Engineer: The target is the putative pre-16S rRNA nuclease from Methylobacillus flagellatus.

Target sequence: MPEPAASSRGCVLGFDFGEKRIGVAIGEHLLGIAHPLVTIDAEANDKRFAAIAGLIEEWQPEMLVVGLPSYLNGDEHALTQLCRKFARRLEGRFNLPVQLVDERLSSAEASQTLKQSGISGRKQKSVLDQVAAQHILQSYFDGLAS

Starting minibinder sequence: SIRSVAELAQQVLDVARTRDPELARLAERAHNVAMSMAESGIVTEEGVDEAMRILNEGMKVVLGSRDEEIRQLKRIVKLMLKQLREIREALRQ

Modelled complex:
Amino acid sequence: MPEPAASSRGCVLGFDFGEKRIGVAIGEHLLGIAHPLVTIDAEANDKRFAAIAGLIEEWQPEMLVVGLPSYLNGDEHALTQLCRKFARRLEGRFNLPVQLVDERLSSAEASQTLKQSGISGRKQKSVLDQVAAQHILQSYFDGLAS
Amino acid sequence: SIRSVAELAQQVLDVARTRDPELARLAERAHNVAMSMAESGIVTEEGVDEAMRILNEGMKVVLGSRDEEIRQLKRIVKLMLKQLREIREALRQ
């Protein structure tokens, strides 16, 4: 079947995977704008995927996006392999397409956004997870326009 | 935050302005209510409830629309309602 036009591709959830927390963002292909959604604060896989299943049931995304960190020289980081494994588990469990997006730029932009908002200290860590997910998903949308 | 609600309402307005005048009016009203609270720094349960009532009416318009792009705004309206419910819960504590 031909791929649908960007405006008909529906909702996307974006993920910033971490070993302690997972940042989640949401967006619509129609608007091409990512928004922070929630942080999943669970380390056990069963709890993580239960929370993700709840988000998928609630928001009914057409696809998922996962950030993929890498070194400047292209070598894979240990976290990179965990992110690939996370993406494979998402695809296998939920039968949704999963796209990988470079995470490095997202971290730099997230720090700048927080400085502009005046958020600091310990609350900053939770907000950084969601803003990082937002920047990952926004990078996905920006890539579609090119 | 209530400013995020206002920003989302503006995005709905931008899409609806040329496609669905009723939804555009509702989005503008919701934006104005949310932005008023954001600019004043005073968020009240009454203002939140008003924004929610407007957006619930907007949801009916979205769900009943034959325009696919209008129907795709369902999730953005749902996100605004979710944020407003969270704000209301915080005010009641």

Analyst: All structures and outcomes here come from computation, and none from experiment.

Engineer: How does the binder fare with Glu69→Val + Gln72→Phe, both in helix 4?

Analyst: It ranks worse than the start. Glu69 rests against the target's Leu30, and Gln72 hydrogen-bonds to the backbone of target Ser7. Phenylalanine's side chain cannot make that bond, but the candidate has no reliable placement, and neither change can be singled out.

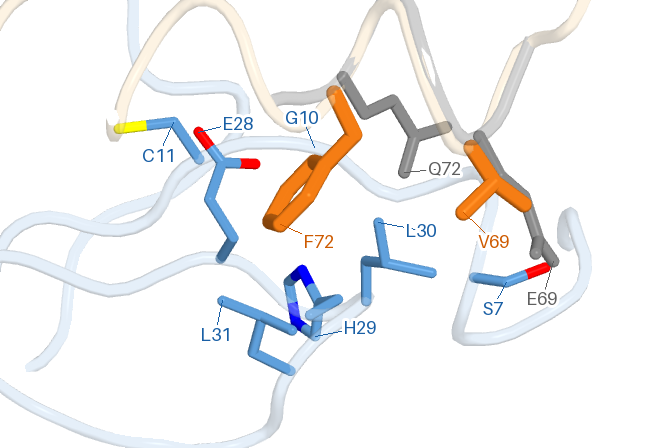
Glu69→Val + Gln72→Phe laid onto the earlier pose, with old side chains gray, new ones orange, and target residues including Ser7 and Leu30 blue. Each close-up shows one of several predicted models, with close polar atoms joined by dashes; the text follows the consensus of the predictions, so the two can differ.

Engineer: What about Leu8→His in helix 1 + Lys78→Asp in helix 4?

Analyst: Predicted affinity is lower. Leu8 leans on the target's His35, while Lys78 lies against target Glu58 and Trp59 and hydrogen-bonds to the Glu58 backbone. Aspartate might be repelled by that glutamate, though the new contacts are uncertain and histidine could also contribute.

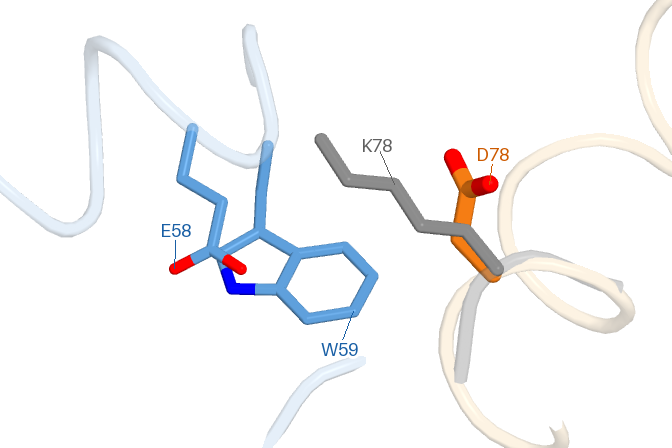
Lys78→Asp laid onto the earlier pose beside target Glu58 and Trp59.

Engineer: And Glu69→Gln alone?

Analyst: It ranks about the same, so the start remains the working design. Glutamine meets the target's Leu30 as the similarly sized glutamate does, suggesting that the negative charge matters little.

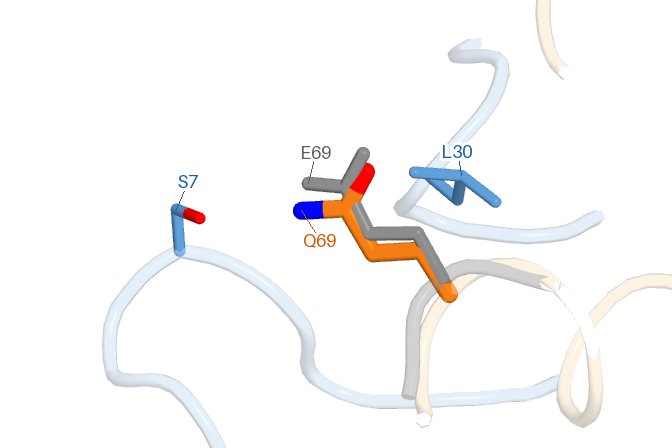
Glu69→Gln with target Ser7 and Leu30.

Engineer: What does Gln72→Arg do?

Analyst: It is predicted to destabilize the complex. Glutamine's hydrogen bond to the target's Ser7 backbone may be hard to reproduce with a longer, charged side chain, but arginine's position is too uncertain to confirm that.

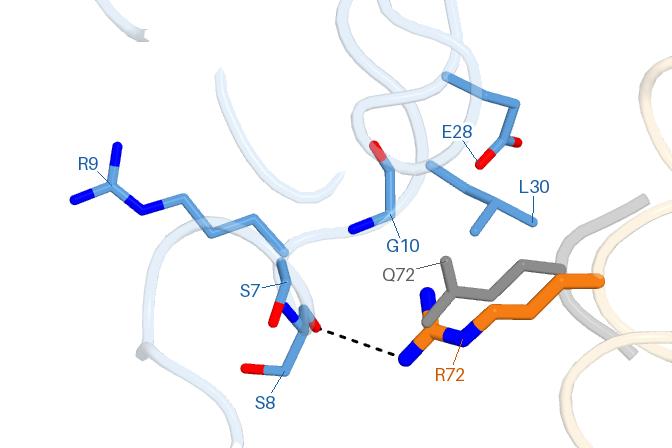
Gln72→Arg near target Ser7, Arg9 and Glu28.

Engineer: How about Val15→Ala in helix 1?

Analyst: This candidate is predicted to bind more weakly. Valine only grazes the target's Leu31, and the smaller alanine cannot be placed reliably, so the contacts don't explain the loss.

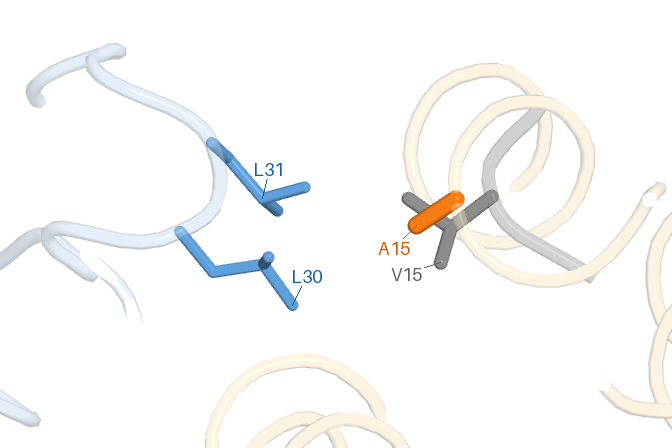
Val15→Ala beside target Leu30 and Leu31.

Engineer: What happens with Leu79→Met in helix 4?

Analyst: It ranks worse. Leucine sits against the rings of the target's His35 and Trp59. Its compact, branched shape may suit them better than flexible methionine, although the new arrangement is unresolved.

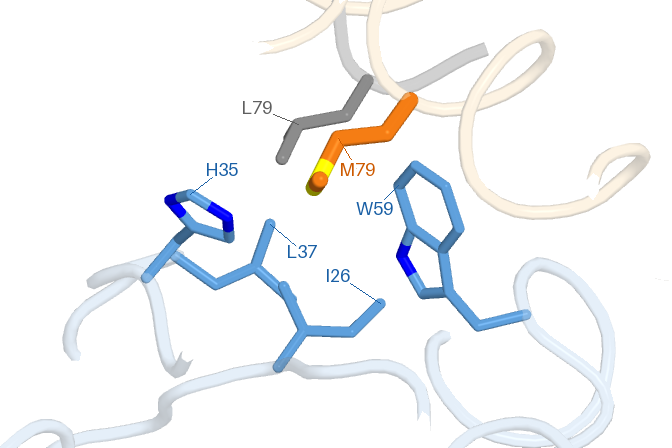
Leu79→Met among target Ile26, His35, Leu37 and Trp59.

Engineer: And Glu69→Lys + Arg75→Ser, both in helix 4?

Analyst: Predicted affinity is higher, and this becomes the working design. Lys69 keeps the contact with target Leu30. Arg75 touches the target's Cys11, forms a salt bridge with its Glu28, and hydrogen-bonds to its Trp59 and Gln60 backbones. The much smaller serine hydrogen-bonds to Glu28 and rests against Trp59. The salt bridge thus appears dispensable, but the gain belongs to the pair of changes.

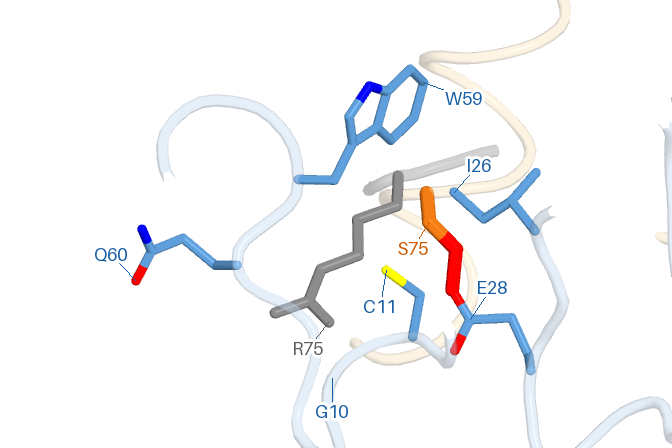
Arg75→Ser with target Cys11, Glu28, Trp59 and Gln60.

Engineer: From there, what does Ile76→Met in helix 4 do?

Analyst: It is predicted to stabilize the complex and is carried forward. Isoleucine contacts the target's Glu28 and Leu31. Methionine keeps both, reaches target Gly27 and His35, and has a backbone hydrogen bond to Glu28. Its longer, unbranched chain probably fits further along these strands. Binder Leu73 and Lys82 also gain contacts, with target Leu30 and Trp59 respectively.

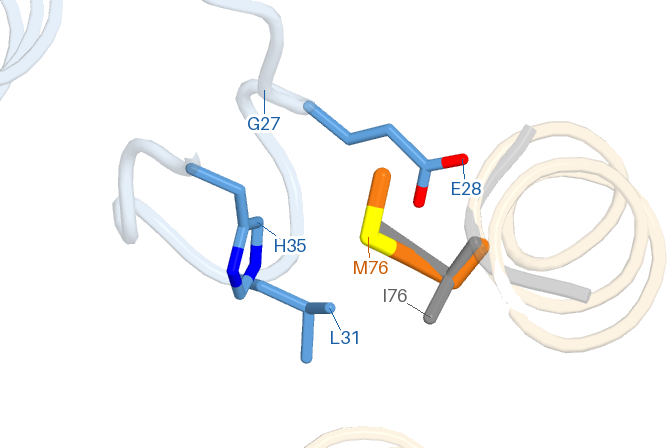
Ile76→Met among target Gly27, Glu28, Leu31 and His35.

Engineer: How does Lys69→Met compare?

Analyst: Predicted affinity is lower. Lysine lies against the target's Leu30, whereas methionine only brushes it and neighboring Leu31. Binder Leu73, Ser75 and Met76 also lose their respective contacts with target Leu30, Cys11 and Gly27, suggesting a looser fit along helix 4.

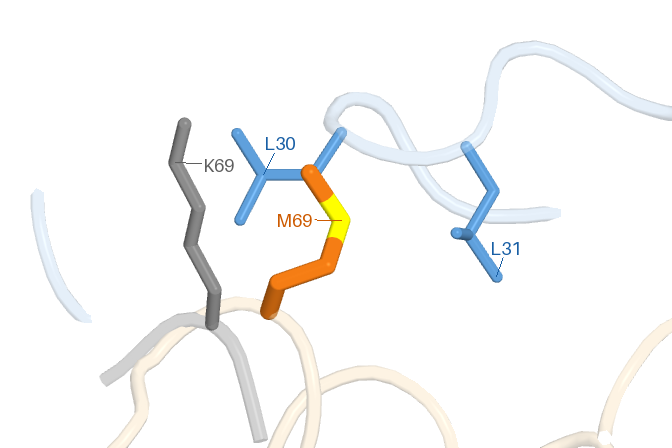
Lys69→Met beside target Leu30 and Leu31.

Engineer: What about Lys82→Gln, further along that helix?

Analyst: The candidate is predicted to bind more weakly. Lysine rests on the target's Leu37 and Trp59, while glutamine merely skims those residues and nearby Glu58. Binder Leu73 also leaves target Leu30. Lysine's long hydrocarbon stem may provide nonpolar contact that the shorter glutamine cannot.

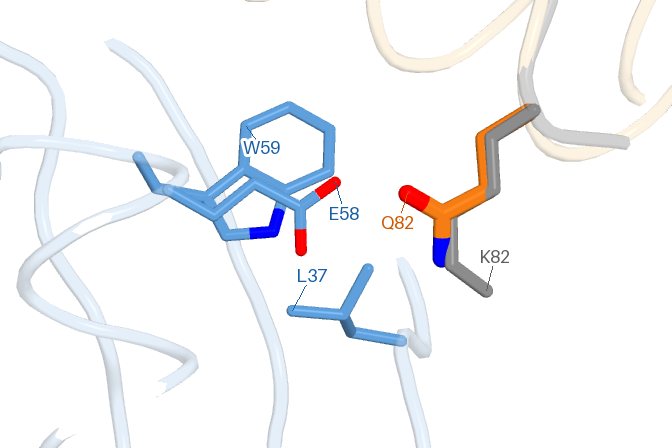
Lys82→Gln with target Leu37, Glu58 and Trp59.

Engineer: And Lys69→Glu + Lys78→Met?

Analyst: Together they rank worse. Glu69 still meets the target's Leu30, and Met78 still meets its Glu58 and Trp59, but methionine cannot donate lysine's hydrogen bond to the Glu58 backbone. Binder Leu73, Ser75 and Met76 lose contacts too. The missing bond is a plausible cause, though the two changes aren't separated.

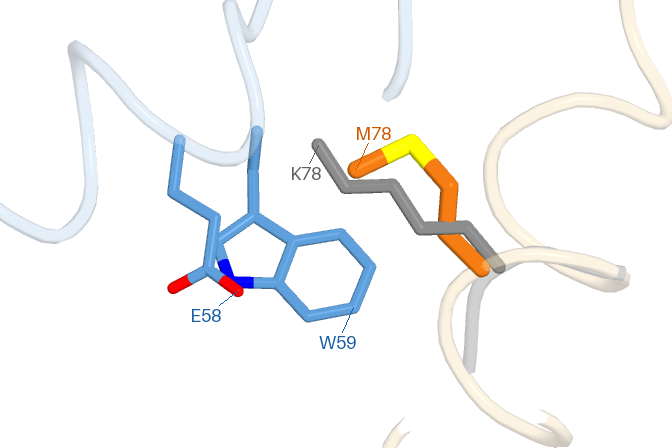
Lys78→Met beside target Glu58 and Trp59.

Engineer: What comes of Lys69→His?

Analyst: Predicted affinity is essentially unchanged, and the working design keeps lysine. Histidine preserves the contact with target Leu30. Binder Gln72 gains a hydrogen bond to the target's Ser8 backbone while binder Leu73 parts from Leu30, and these effects may cancel.

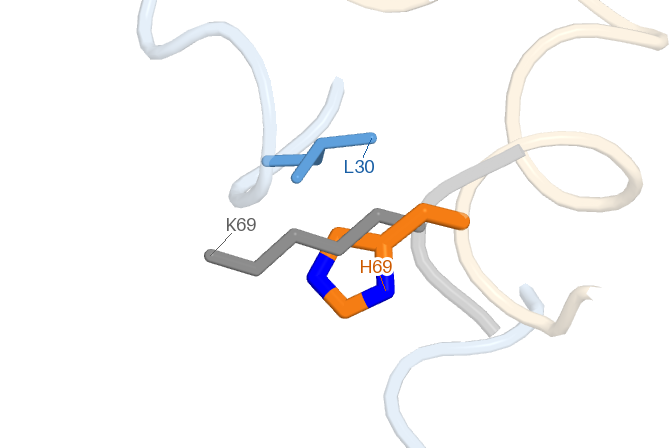
Lys69→His next to target Leu30.

Engineer: In helix 1, how does Gln11→Leu fare?

Analyst: It is predicted to destabilize the complex. Glutamine touches the target's Leu31 and Ile33 and hydrogen-bonds to its His35. Leucine retains only Ile33, and binder Met76 loses target Gly27. The polar amide seems useful even beside these hydrophobic loop residues.

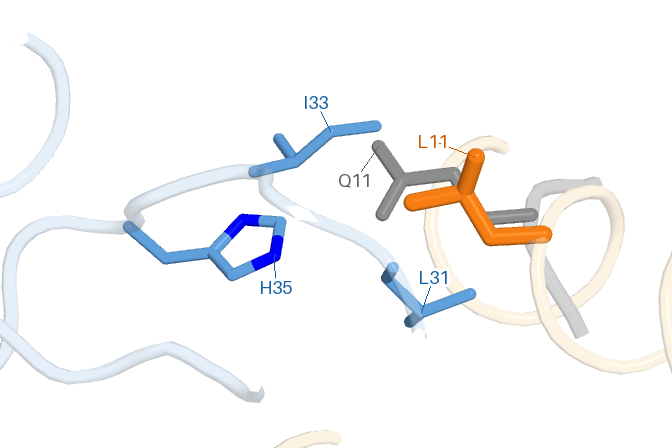
Gln11→Leu with target Leu31, Ile33 and His35.

Engineer: What about Ser75→Glu + Met76→His?

Analyst: Predicted affinity is far lower. Ser75 sits against the target's Cys11 and Glu28, Met76 spans its Gly27, Glu28, Leu31 and His35, and both have backbone hydrogen bonds to Glu28. Glutamate could bring like charges together, and histidine could fit methionine's space poorly, but without a dependable structure both ideas remain inferences.

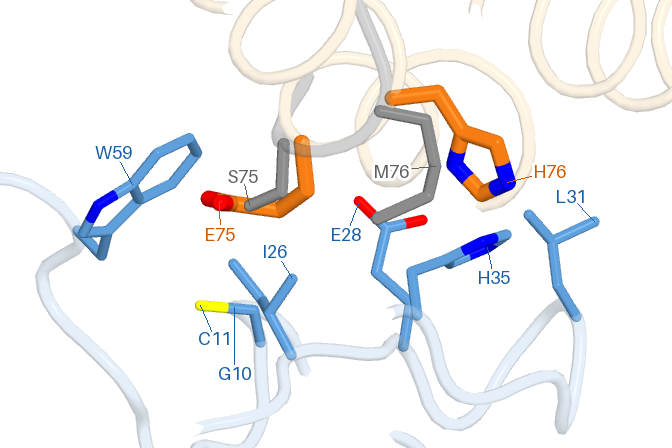
Ser75→Glu + Met76→His laid onto the earlier pose near target Cys11, Glu28, Leu31 and His35.

Engineer: And Leu8→Ser + Lys69→Trp?

Analyst: That candidate ranks far worse. Serine hardly reaches the target's His35, which leucine covers. Tryptophan keeps lysine's contact with target Leu30, but binder Leu73 loses that residue, and binder Met76 loses target Gly27 and Glu28. Too little bulk at position 8, too much at 69, or both may unsettle the interface.

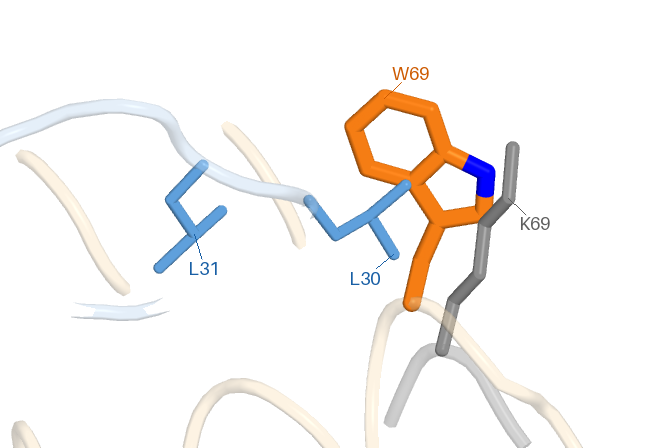
Lys69→Trp beside target Leu30 and Leu31.

Engineer: How does Ser75→Arg + Met76→Tyr do?

Analyst: It is predicted to bind much more weakly. What replaces the serine and methionine contacts around the target's Glu28 is unclear, since the complex cannot be modelled with confidence. Arginine is accommodated in the starting design, so the rigid tyrosine ring, or crowding between two large neighbors, may be responsible.

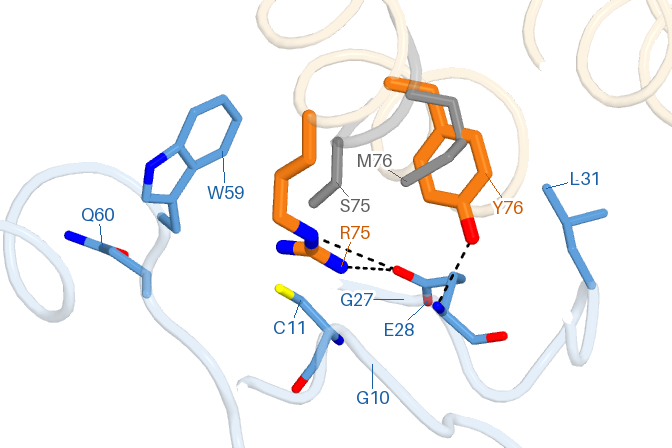
Ser75→Arg + Met76→Tyr near target Cys11, Gly27, Glu28 and Trp59.

Engineer: What does Lys74→Arg in helix 4 bring?

Analyst: Predicted affinity is higher, so Arg74 joins the working design. Lysine makes only glancing contact with the target's Glu28, whereas arginine hydrogen-bonds to the backbone of target Trp59, plausibly helped by its longer reach. Binder Ser75 gains contact with Trp59, and binder Lys82 trades that residue for a hydrogen bond to the target's Leu37 backbone. Binder Gln72 loses target Leu30.

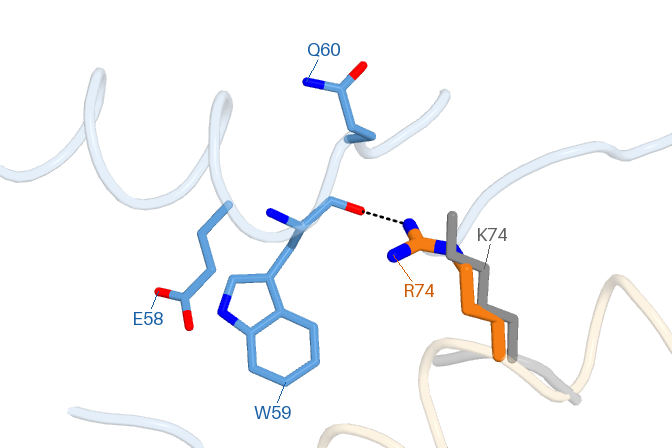
Lys74→Arg with target Glu58, Trp59 and Gln60.

Engineer: And Ser75→Tyr?

Analyst: The ranking hardly moves, and serine stays. Both residues contact the target's Cys11, Glu28 and Trp59. Tyrosine adds target Gly10 and hydrogen-bonds to the target's Arg9 and Cys11 backbones, replacing a backbone bond to Glu28. Binder Glu68 and Gln72 gain contacts, but binder Met76, Lys78 and Leu79 lose some, which may offset the additions.

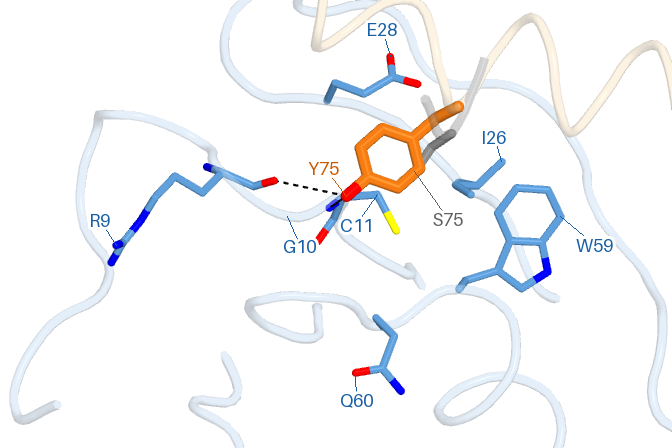
Ser75→Tyr among target Arg9, Gly10, Cys11, Glu28 and Trp59.

Engineer: What about Leu8→Ile?

Analyst: This candidate is predicted to bind more tightly and becomes the working design. Isoleucine rests on the target's His35 as leucine does, and binder Leu73 gains contact with target Leu31. The different branching may adjust how the helices sit, though the local contact alone doesn't explain the gain.

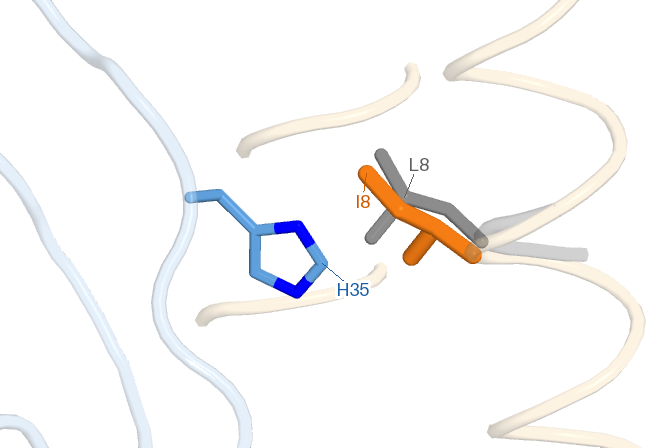
Leu8→Ile next to target His35.

Engineer: Which design ranks best overall?

Analyst: The one carrying Leu8→Ile + Glu69→Lys + Lys74→Arg + Arg75→Ser + Ile76→Met. It ranks far better than the start, and its interface is predicted with confidence.

Its sequence is: SIRSVAEIAQQVLDVARTRDPELARLAERAHNVAMSMAESGIVTEEGVDEAMRILNEGMKVVLGSRDEKIRQLRSMVKLMLKQLREIREALRQ

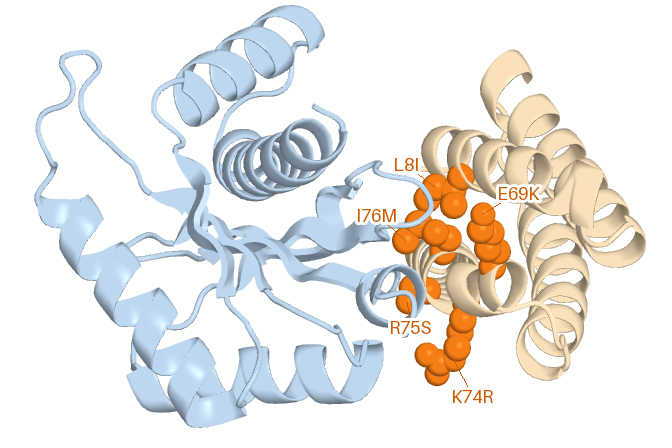
The whole final complex, with the target pale blue, the binder pale orange, and side chains that differ from the start as orange spheres.

Engineer: So what does this target want from a binder?

Analyst: The predictions favor a well-fitted nonpolar center on helix 4: flexible Met76 across the target's Gly27, Glu28, Leu31 and His35, branched Leu79 against its Ile26, His35 and Trp59, and Leu73 on its Leu30 and Leu31. From helix 1, they favor Ile8 against target His35 and Gln11 hydrogen-bonding to it, with Val15 retained.

Around that center, they favor long, basic side chains: Lys78 at the target's Glu58 backbone, Lys82 on its Leu37, and Arg74, although that arginine's hydrogen bond is not evident in the final model. Binder position 69 takes lysine or histidine about equally, and position 75 takes serine or tyrosine.

They disfavor methionine at binder positions 69 and 79, leucine at 11, alanine at 15, arginine at 72 and glutamine at 82. The largest predicted losses come from paired changes, which either put a ring in place of Met76 beside a charged residue at 75, or combine serine at 8 with tryptophan at 69.